A phenylalanine on a loop, next to an aspartate, is the most distinctive residue of this site on a TlpA family protein disulfide reductase from Amycolatopsis balhimycina. The binder is a helical miniprotein of 73 residues. All structures and outcomes here come from computational prediction, not from measurement.

Target sequence: MCALLTAGSLLLNLGVVRRLREHESVLSEIRMRPPATPVLAIEPGESPTPFEAVDVDGRELTNRTIAFSRVTFFTADCQACEKALPEFLARPAADGEQTIAVVVGPEPATADQVERLRDRARVVREDFGGPVSTAFGVRGFPVTVLLDEDGRAATDLGGSDAAARNALVS

Starting binder: SKEEQLIYQAYSYYQNKFEDGEDDLEKLRDLIEYFIKMFRKSGEEELAEIFEEKKPEIKSKEDLQEFFEELLQ

Here is the predicted structure of the unmutated complex.
Amino acid sequence: MCALLTAGSLLLNLGVVRRLREHESVLSEIRMRPPATPVLAIEPGESPTPFEAVDVDGRELTNRTIAFSRVTFFTADCQACEKALPEFLARPAADGEQTIAVVVGPEPATADQVERLRDRARVVREDFGGPVSTAFGVRGFPVTVLLDEDGRAATDLGGSDAAARNALVS
Amino acid sequence: SKEEQLIYQAYSYYQNKFEDGEDDLEKLRDLIEYFIKMFRKSGEEELAEIFEEKKPEIKSKEDLQEFFEELLQ
């Protein structure tokens, strides 16, 4: 009786150890670093990796056509996203700057956000792991990336940044 | 990494969806199934297999929280 229970416990422990061993290098590296707020998207100076997407109006959006834009990633069932949505739409755009919203999540849950955004922004709806959020390194929601004319992420200067962005270009 | 990025996206969505503390096993199971599908569609078979293996062990929001913490810690 005791030998069978001990053998069963050892087999379960060996299974757990094998799974942990498969991930050991990643787990030990993560555990040794100090706690930090995760970086939610590409940082200033970085560019999205190559991608191809289609907005909800059927127009193509790629890493080459997304330059000079303000891109905000939203998800459904997200209080912070619901607060950010009217602020996103109210923020003035610089001359020629694109206003782009990427709504990430299951289609039924994201439909309301898409409809509220599409009159004032180019909207892409995708599932998690979709081409745009992957290209921008998105790790959480909401997050905004400002892209300069070369397609590189720039520092967000705040809500009245249109004049500042025009001045930086000049 | 793409693997780490997708884990963070899934974690963020899970936290937002269950922020008000509703603990419904069917909703948790449906969410895990959705993540498995999306990981496979994205080519992340190892993540999908990890979530599939863990899914029957998830009986509550607390179980899912512990699982994400193990993945991210």

Initially, binder helix 1 runs past the target's Ala76 to Cys78 and Val138 to Phe141 loops, while helix 2 faces its Asp127 and Phe128. Every substitution is in the binder, and each mutant is built on and compared with the current lead, the best design so far.

What does Gln9Phe/Lys17Tyr/Lys41Asp do to the starting design?

Result: It ranks lower, with no reliable placement on the target. Helix 1's Gln9 had hydrogen-bonded to the backbone of target Gly129 and Val138, while the lysines formed salt bridges with target Asp77 and Asp127. Losing these polar pairings could explain the drop.

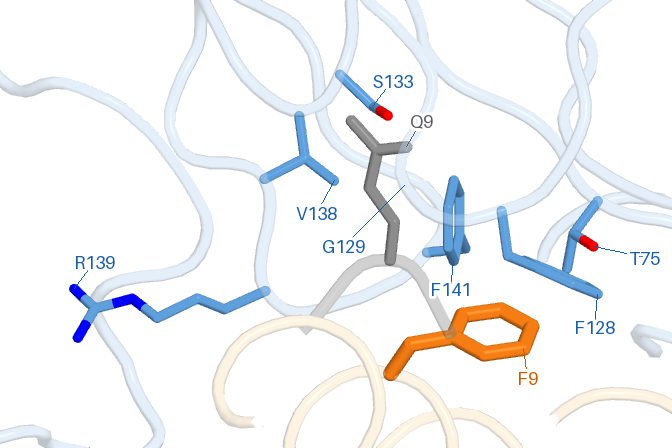
Gln9Phe near target Phe128, Val138, Arg139 and Phe141, with the old side chain gray, the new one orange and target residues blue. The close-ups each come from a single predicted structure, whose polar contacts are dashed; the text goes by what most predictions agree on, which may be fewer bonds.

How does Glu4Asp/Tyr14Val, in helix 1, fare?

Result: Predicted affinity increases, making this the current lead. Asp4 only grazes target Arg139, where Glu4 had salt bridges to it and Arg33. Position 14 stays off the interface. The binder repositions and its Tyr13 gains a hydrogen bond to target Asp77, which may outweigh the losses.

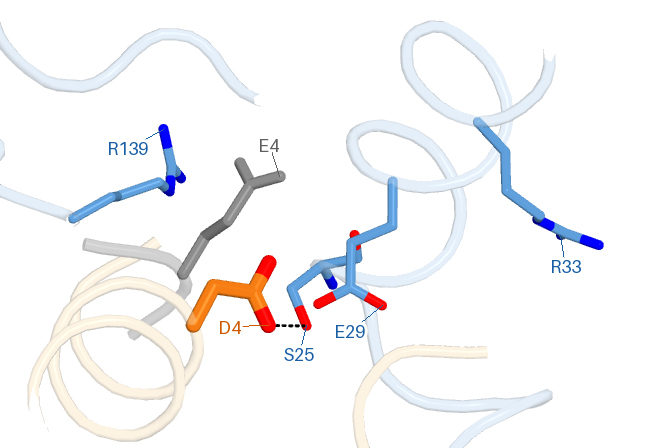
Glu4Asp with target Arg33 and Arg139.

What follows from Asp4Gly/Phe35Leu/Leu71Glu?

Result: Predicted binding is about the same, and the lead stands. Gly4 loses touch with the target, position 71 in helix 4 remains clear of it, and Leu35 in helix 2 merely brushes target Phe128, which Phe35 rested against. The binder moves and its Gln5 regains a hydrogen bond to target Val138's backbone, perhaps compensating.

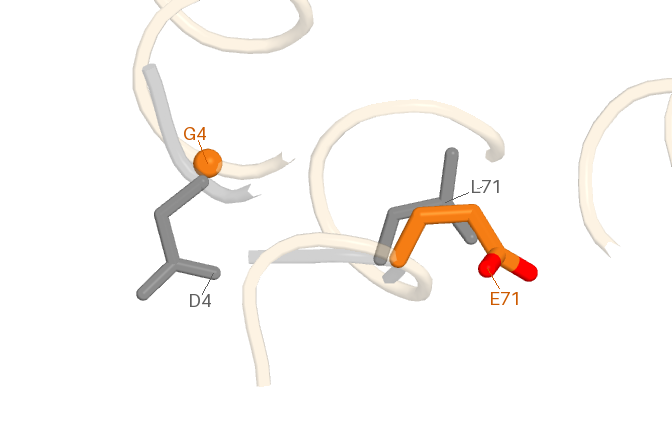
Asp4Gly and Leu71Glu, with no target residue near enough to draw.

Where does Asp4Glu/Met38Glu rank?

Result: It ranks lower and is dropped. Glu4 recovers a salt bridge with target Arg139, but Glu38 in helix 2 puts negative charge against target Asp127, where methionine was neutral. Repulsion plausibly explains why the binder moves and its Phe35 leaves target Phe128.

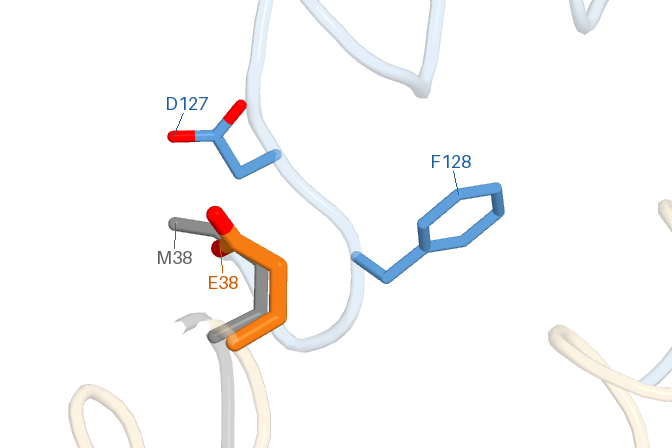
Met38Glu beside target Asp127 and Phe128.

What is the effect of Tyr34Ala/Glu46Gln?

Result: Predicted binding is far weaker, and no dependable complex emerges. Tyr34 in helix 2 lay against target Pro106 and Phe128 and hydrogen-bonded to Asp127, which alanine cannot do. Glu46 in helix 3 had no regular contact, so losing the tyrosine is the likelier cause.

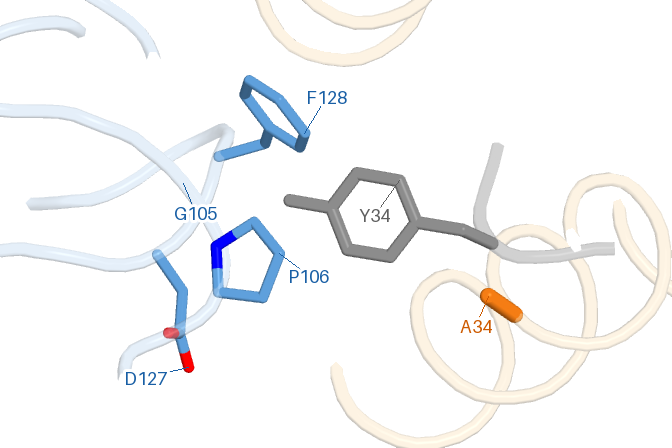
Tyr34Ala with target Pro106, Asp127 and Phe128.

How does Tyr11Leu/Met38Gln compare?

Result: This better predicted binder becomes the current lead. Position 11 in helix 1 stays off the interface, and binder Gln9 gains contact with target Arg139. Gln38 sits against target Asp127 as methionine did. A neutral amide may suit that acidic neighbor, though the credit cannot be separated.

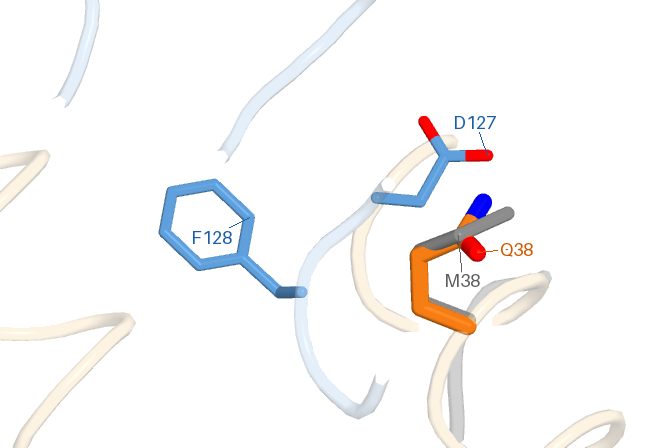
Met38Gln beside target Asp127 and Phe128.

What happens with Gln9Phe/Gln38Met?

Result: The mutant ranks far lower and cannot be placed with confidence. Gln9 had fitted among target Phe128, Val138, Arg139 and Phe141. Methionine at 38 worked in earlier leads, so suspicion falls on Phe9, whose rigid ring may not fit.

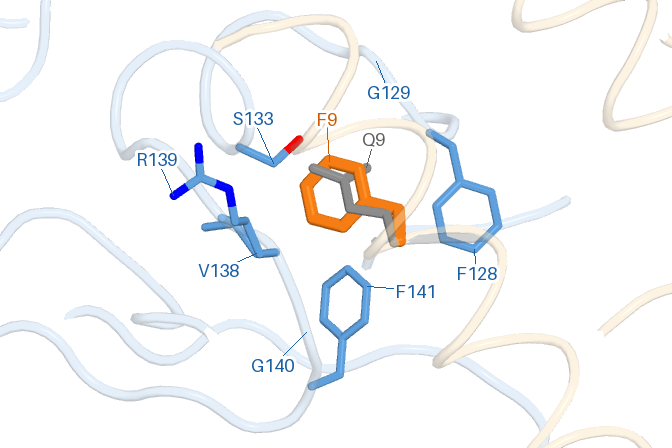
Gln9Phe among target Phe128, Val138, Arg139 and Phe141.

What does Asn16Thr/Tyr34Asn do?

Result: It is a much poorer predicted binder, with an uncertain placement. Asn16 in helix 1 had touched target Cys78, and Tyr34 had hydrogen-bonded to target Asp127 and the Phe128 backbone. Asparagine is polar but probably too short to replace the tyrosine, although Thr16 may share the blame.

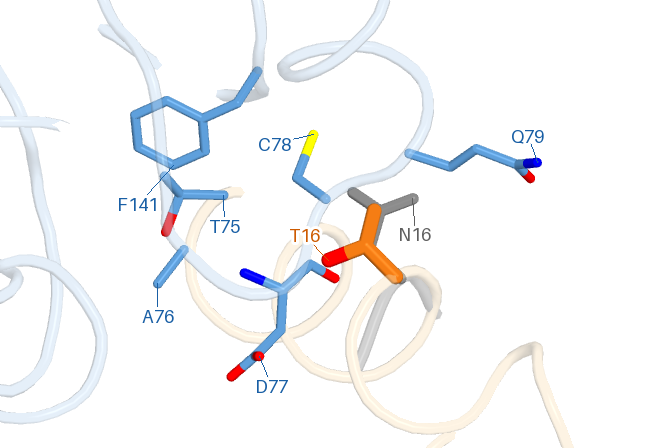
Asn16Thr near target Asp77, Cys78 and Phe141.

How does Gln9Ile/Ser42Ile perform?

Result: Predicted affinity is essentially unchanged, so the lead stays. Ile9 keeps glutamine's neighbors, trading a hydrogen bond to target Val138's backbone for a main-chain bond with Arg139. Ile42 in helix 2 leans on target Phe128, which serine only grazed. However, the binder resettles and its Tyr13 loses target Ala76 and Phe128, possibly cancelling any gain.

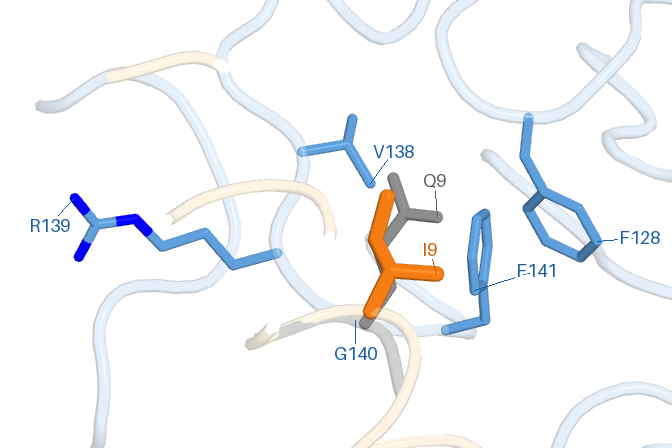
Gln9Ile with target Phe128, Val138, Arg139 and Phe141.

What comes of Gln5Asn/Gln9Met, both in helix 1?

Result: Predicted binding is stronger, and this is now the current lead. Asn5 hydrogen-bonds to target Arg139, whereas Gln5 bonded to the backbone of Ser133 and Thr134. Met9 makes the same contacts as isoleucine did. Its flexible, nonpolar chain may suit the surrounding rings and valine, but either substitution could be responsible.

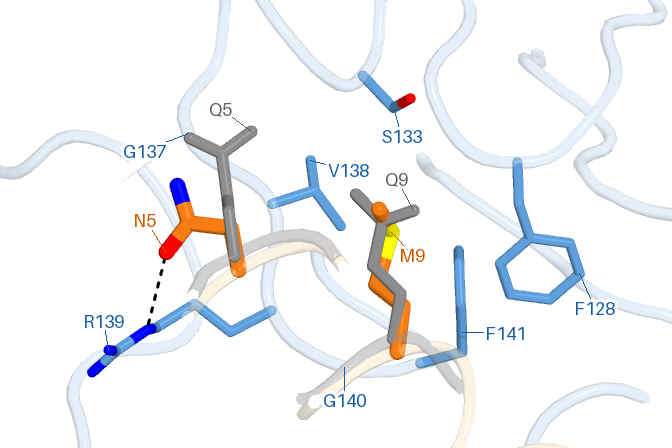
Gln5Asn and Gln9Met with target Phe128, Ser133, Val138, Arg139 and Phe141.

Where does Tyr13Glu/Lys17Arg, also in helix 1, rank?

Result: It ranks much lower. Tyr13 had touched target Ala76 and Phe128 and hydrogen-bonded to Asp77. In the altered arrangement, Glu13 still touches Phe128 but bonds to target Thr75. Arg17 contacts Asp77 without lysine's salt bridge. Losing both polar links to that aspartate probably hurts.

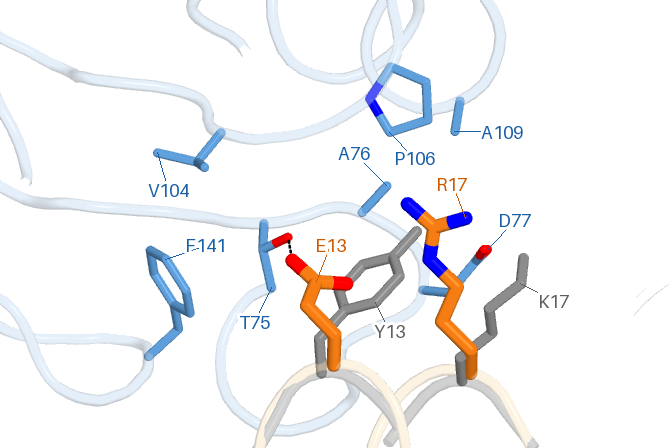
Tyr13Glu and Lys17Arg near target Thr75, Ala76 and Asp77.

What is the outcome of Asn5Trp/Phe35Val?

Result: Predicted affinity decreases sharply. Trp5 still meets target Gly137 and Arg139 but lacks asparagine's hydrogen bond, while the smaller Val35 keeps contact with target Phe128. The binder is displaced and its Met9 loses target Val138, perhaps because tryptophan is too bulky here.

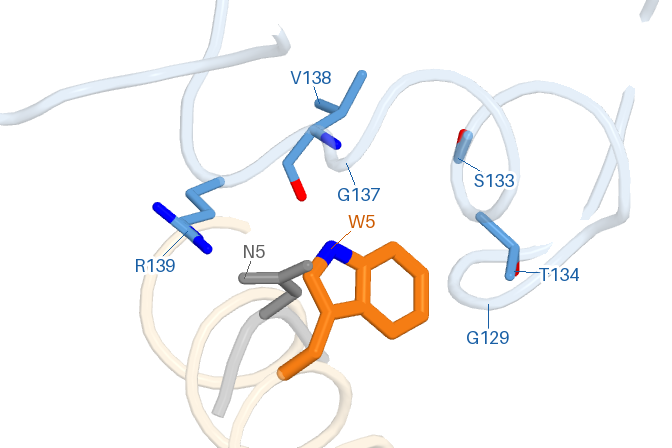
Asn5Trp near target Gly137, Val138 and Arg139.

How does Leu6Ile/Tyr34Arg/Phe35Tyr fare?

Result: Predicted binding is much weaker, with no trustworthy complex. Leu6 in helix 1 had touched target Gly129, and both helix 2 rings had met target Phe128. Arginine could in principle pair with target Asp127, but may be a poor stand-in for tyrosine's ring. No single substitution is isolated.

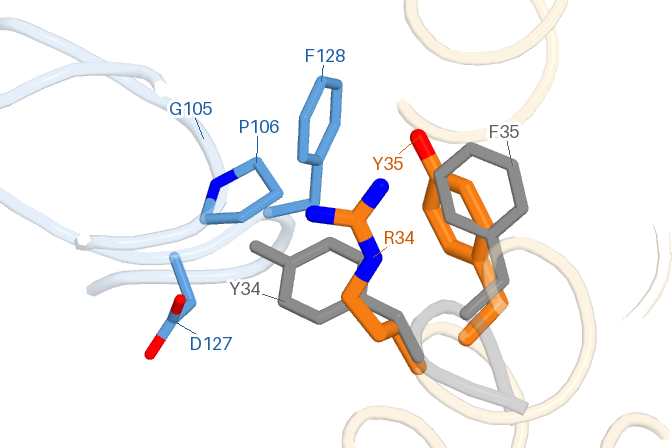
Tyr34Arg and Phe35Tyr with target Pro106, Asp127 and Phe128.

What does Ala10Met/Phe67Leu do?

Result: It ranks higher and takes over as the current lead. Met10 in helix 1 settles against target Phe128, which alanine scarcely reached, while position 67 in helix 4 stays off the interface. Binder Leu6 also gains Phe128, and Lys41 forms a salt bridge with target Asp127. Fuller burial of the ring is a plausible reason.

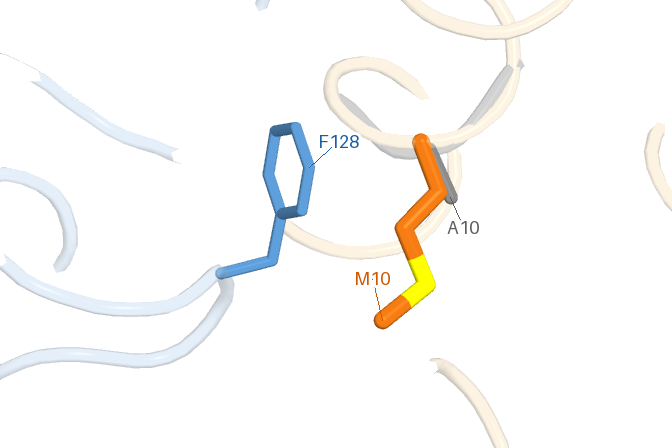
Ala10Met beside target Phe128.

What follows from Ser12Gln/Ser42Asn/Glu66Asp?

Result: Predicted affinity increases, and the mutant becomes the current lead. Ser12 in helix 1 made no lasting contact, but the longer Gln12 lies against target Phe141 and hydrogen-bonds to its backbone, probably helping. Asn42 meets target Gly129 more fully than serine did. Position 66 in helix 4 touches no target residue.

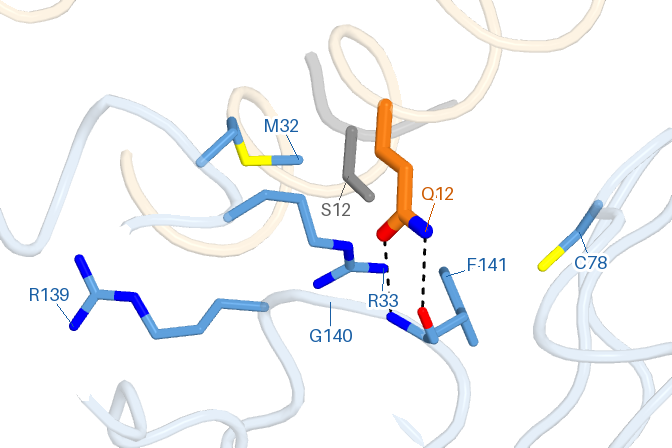
Ser12Gln near target Arg139, Gly140 and Phe141.

How does Phe35His/Leu72Ile compare?

Result: This is a poorer predicted binder. His35 only skims target Phe128, and Ile72 in helix 4 makes a new, faint contact with target Met32. The binder moves, loosening its Tyr13 from target Asp77. Since leucine at 35 also skimmed the ring without an overall cost, histidine's polarity or that movement may matter more.

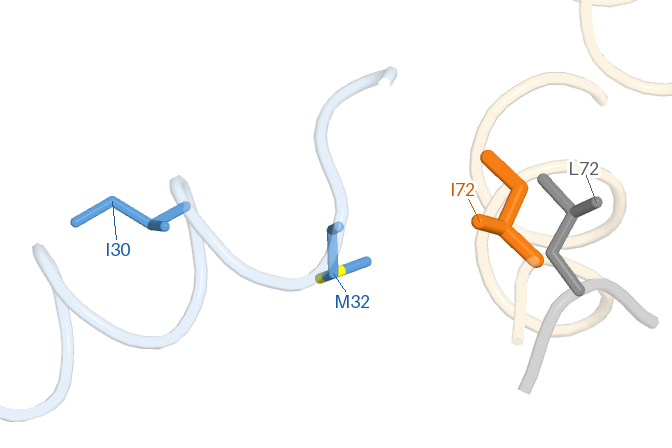
Leu72Ile near target Ile30 and Met32.

What is the effect of Lys17Tyr/Asn42Ser?

Result: The ranking hardly changes, and the lead is kept. Tyr17 gives up the salt bridge and just brushes target Asp77, while Ser42 replaces asparagine's contact with a hydrogen bond to target Gly129's backbone. These changes may offset each other, or both may be minor.

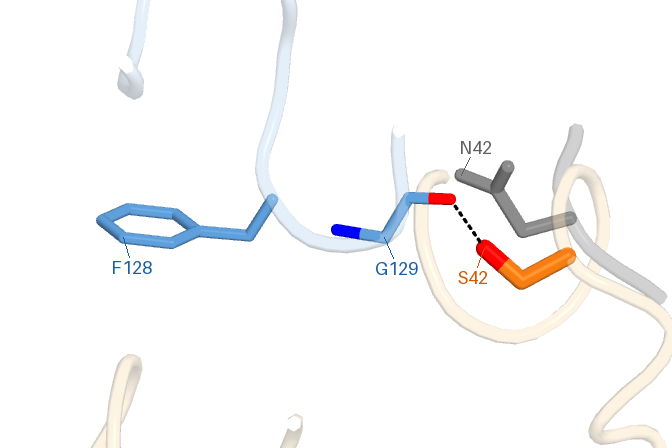
Asn42Ser with target Phe128 and Gly129.

The best design overall is the lead produced by Ser12Gln/Ser42Asn/Glu66Asp. It also carries Glu4Asp, Gln5Asn, Gln9Met, Ala10Met, Tyr11Leu, Tyr14Val, Met38Gln and Phe67Leu, and it ranks far higher than the start, with a confidently predicted interface.

Final binder: SKEDNLIYMMLQYVQNKFEDGEDDLEKLRDLIEYFIKQFRKNGEEELAEIFEEKKPEIKSKEDLQDLFEELLQ

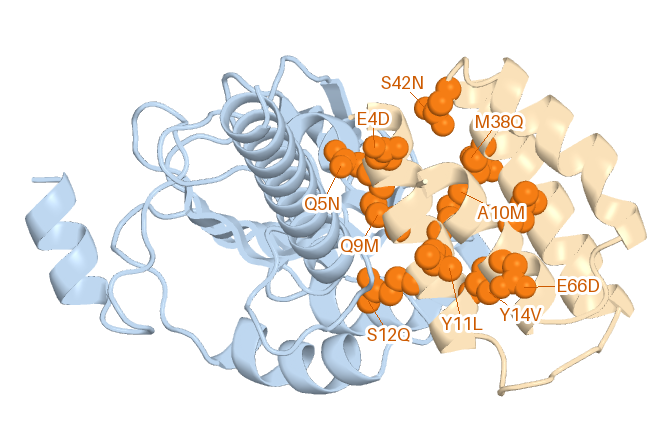
The whole final complex, with the target pale blue, the binder pale orange and side chains that differ from the start as orange spheres.

For this target, the predictions favor surrounding its Phe128 with nonpolar and aromatic side chains: binder Leu6, Met9, Met10, Tyr13, Tyr34 and Phe35. The tyrosines also hydrogen-bond to the target's aspartates, Tyr13 to Asp77 and Tyr34 to Asp127, and every mutant replacing either ranks far lower. Amides suit the edges, with binder Asn5 at target Arg139, Gln12 at Phe141 and Gln38 at Asp127. Binder Lys17 and Lys41 add salt bridges, though the first appears dispensable, and position 42 tolerates several side chains.

The predictions disfavor acids at binder positions 13, 38 and 41, near the target's aspartates, as well as tryptophan at 5, phenylalanine at 9 and histidine at 35. Every mutant combines substitutions, so these individual preferences remain inferences.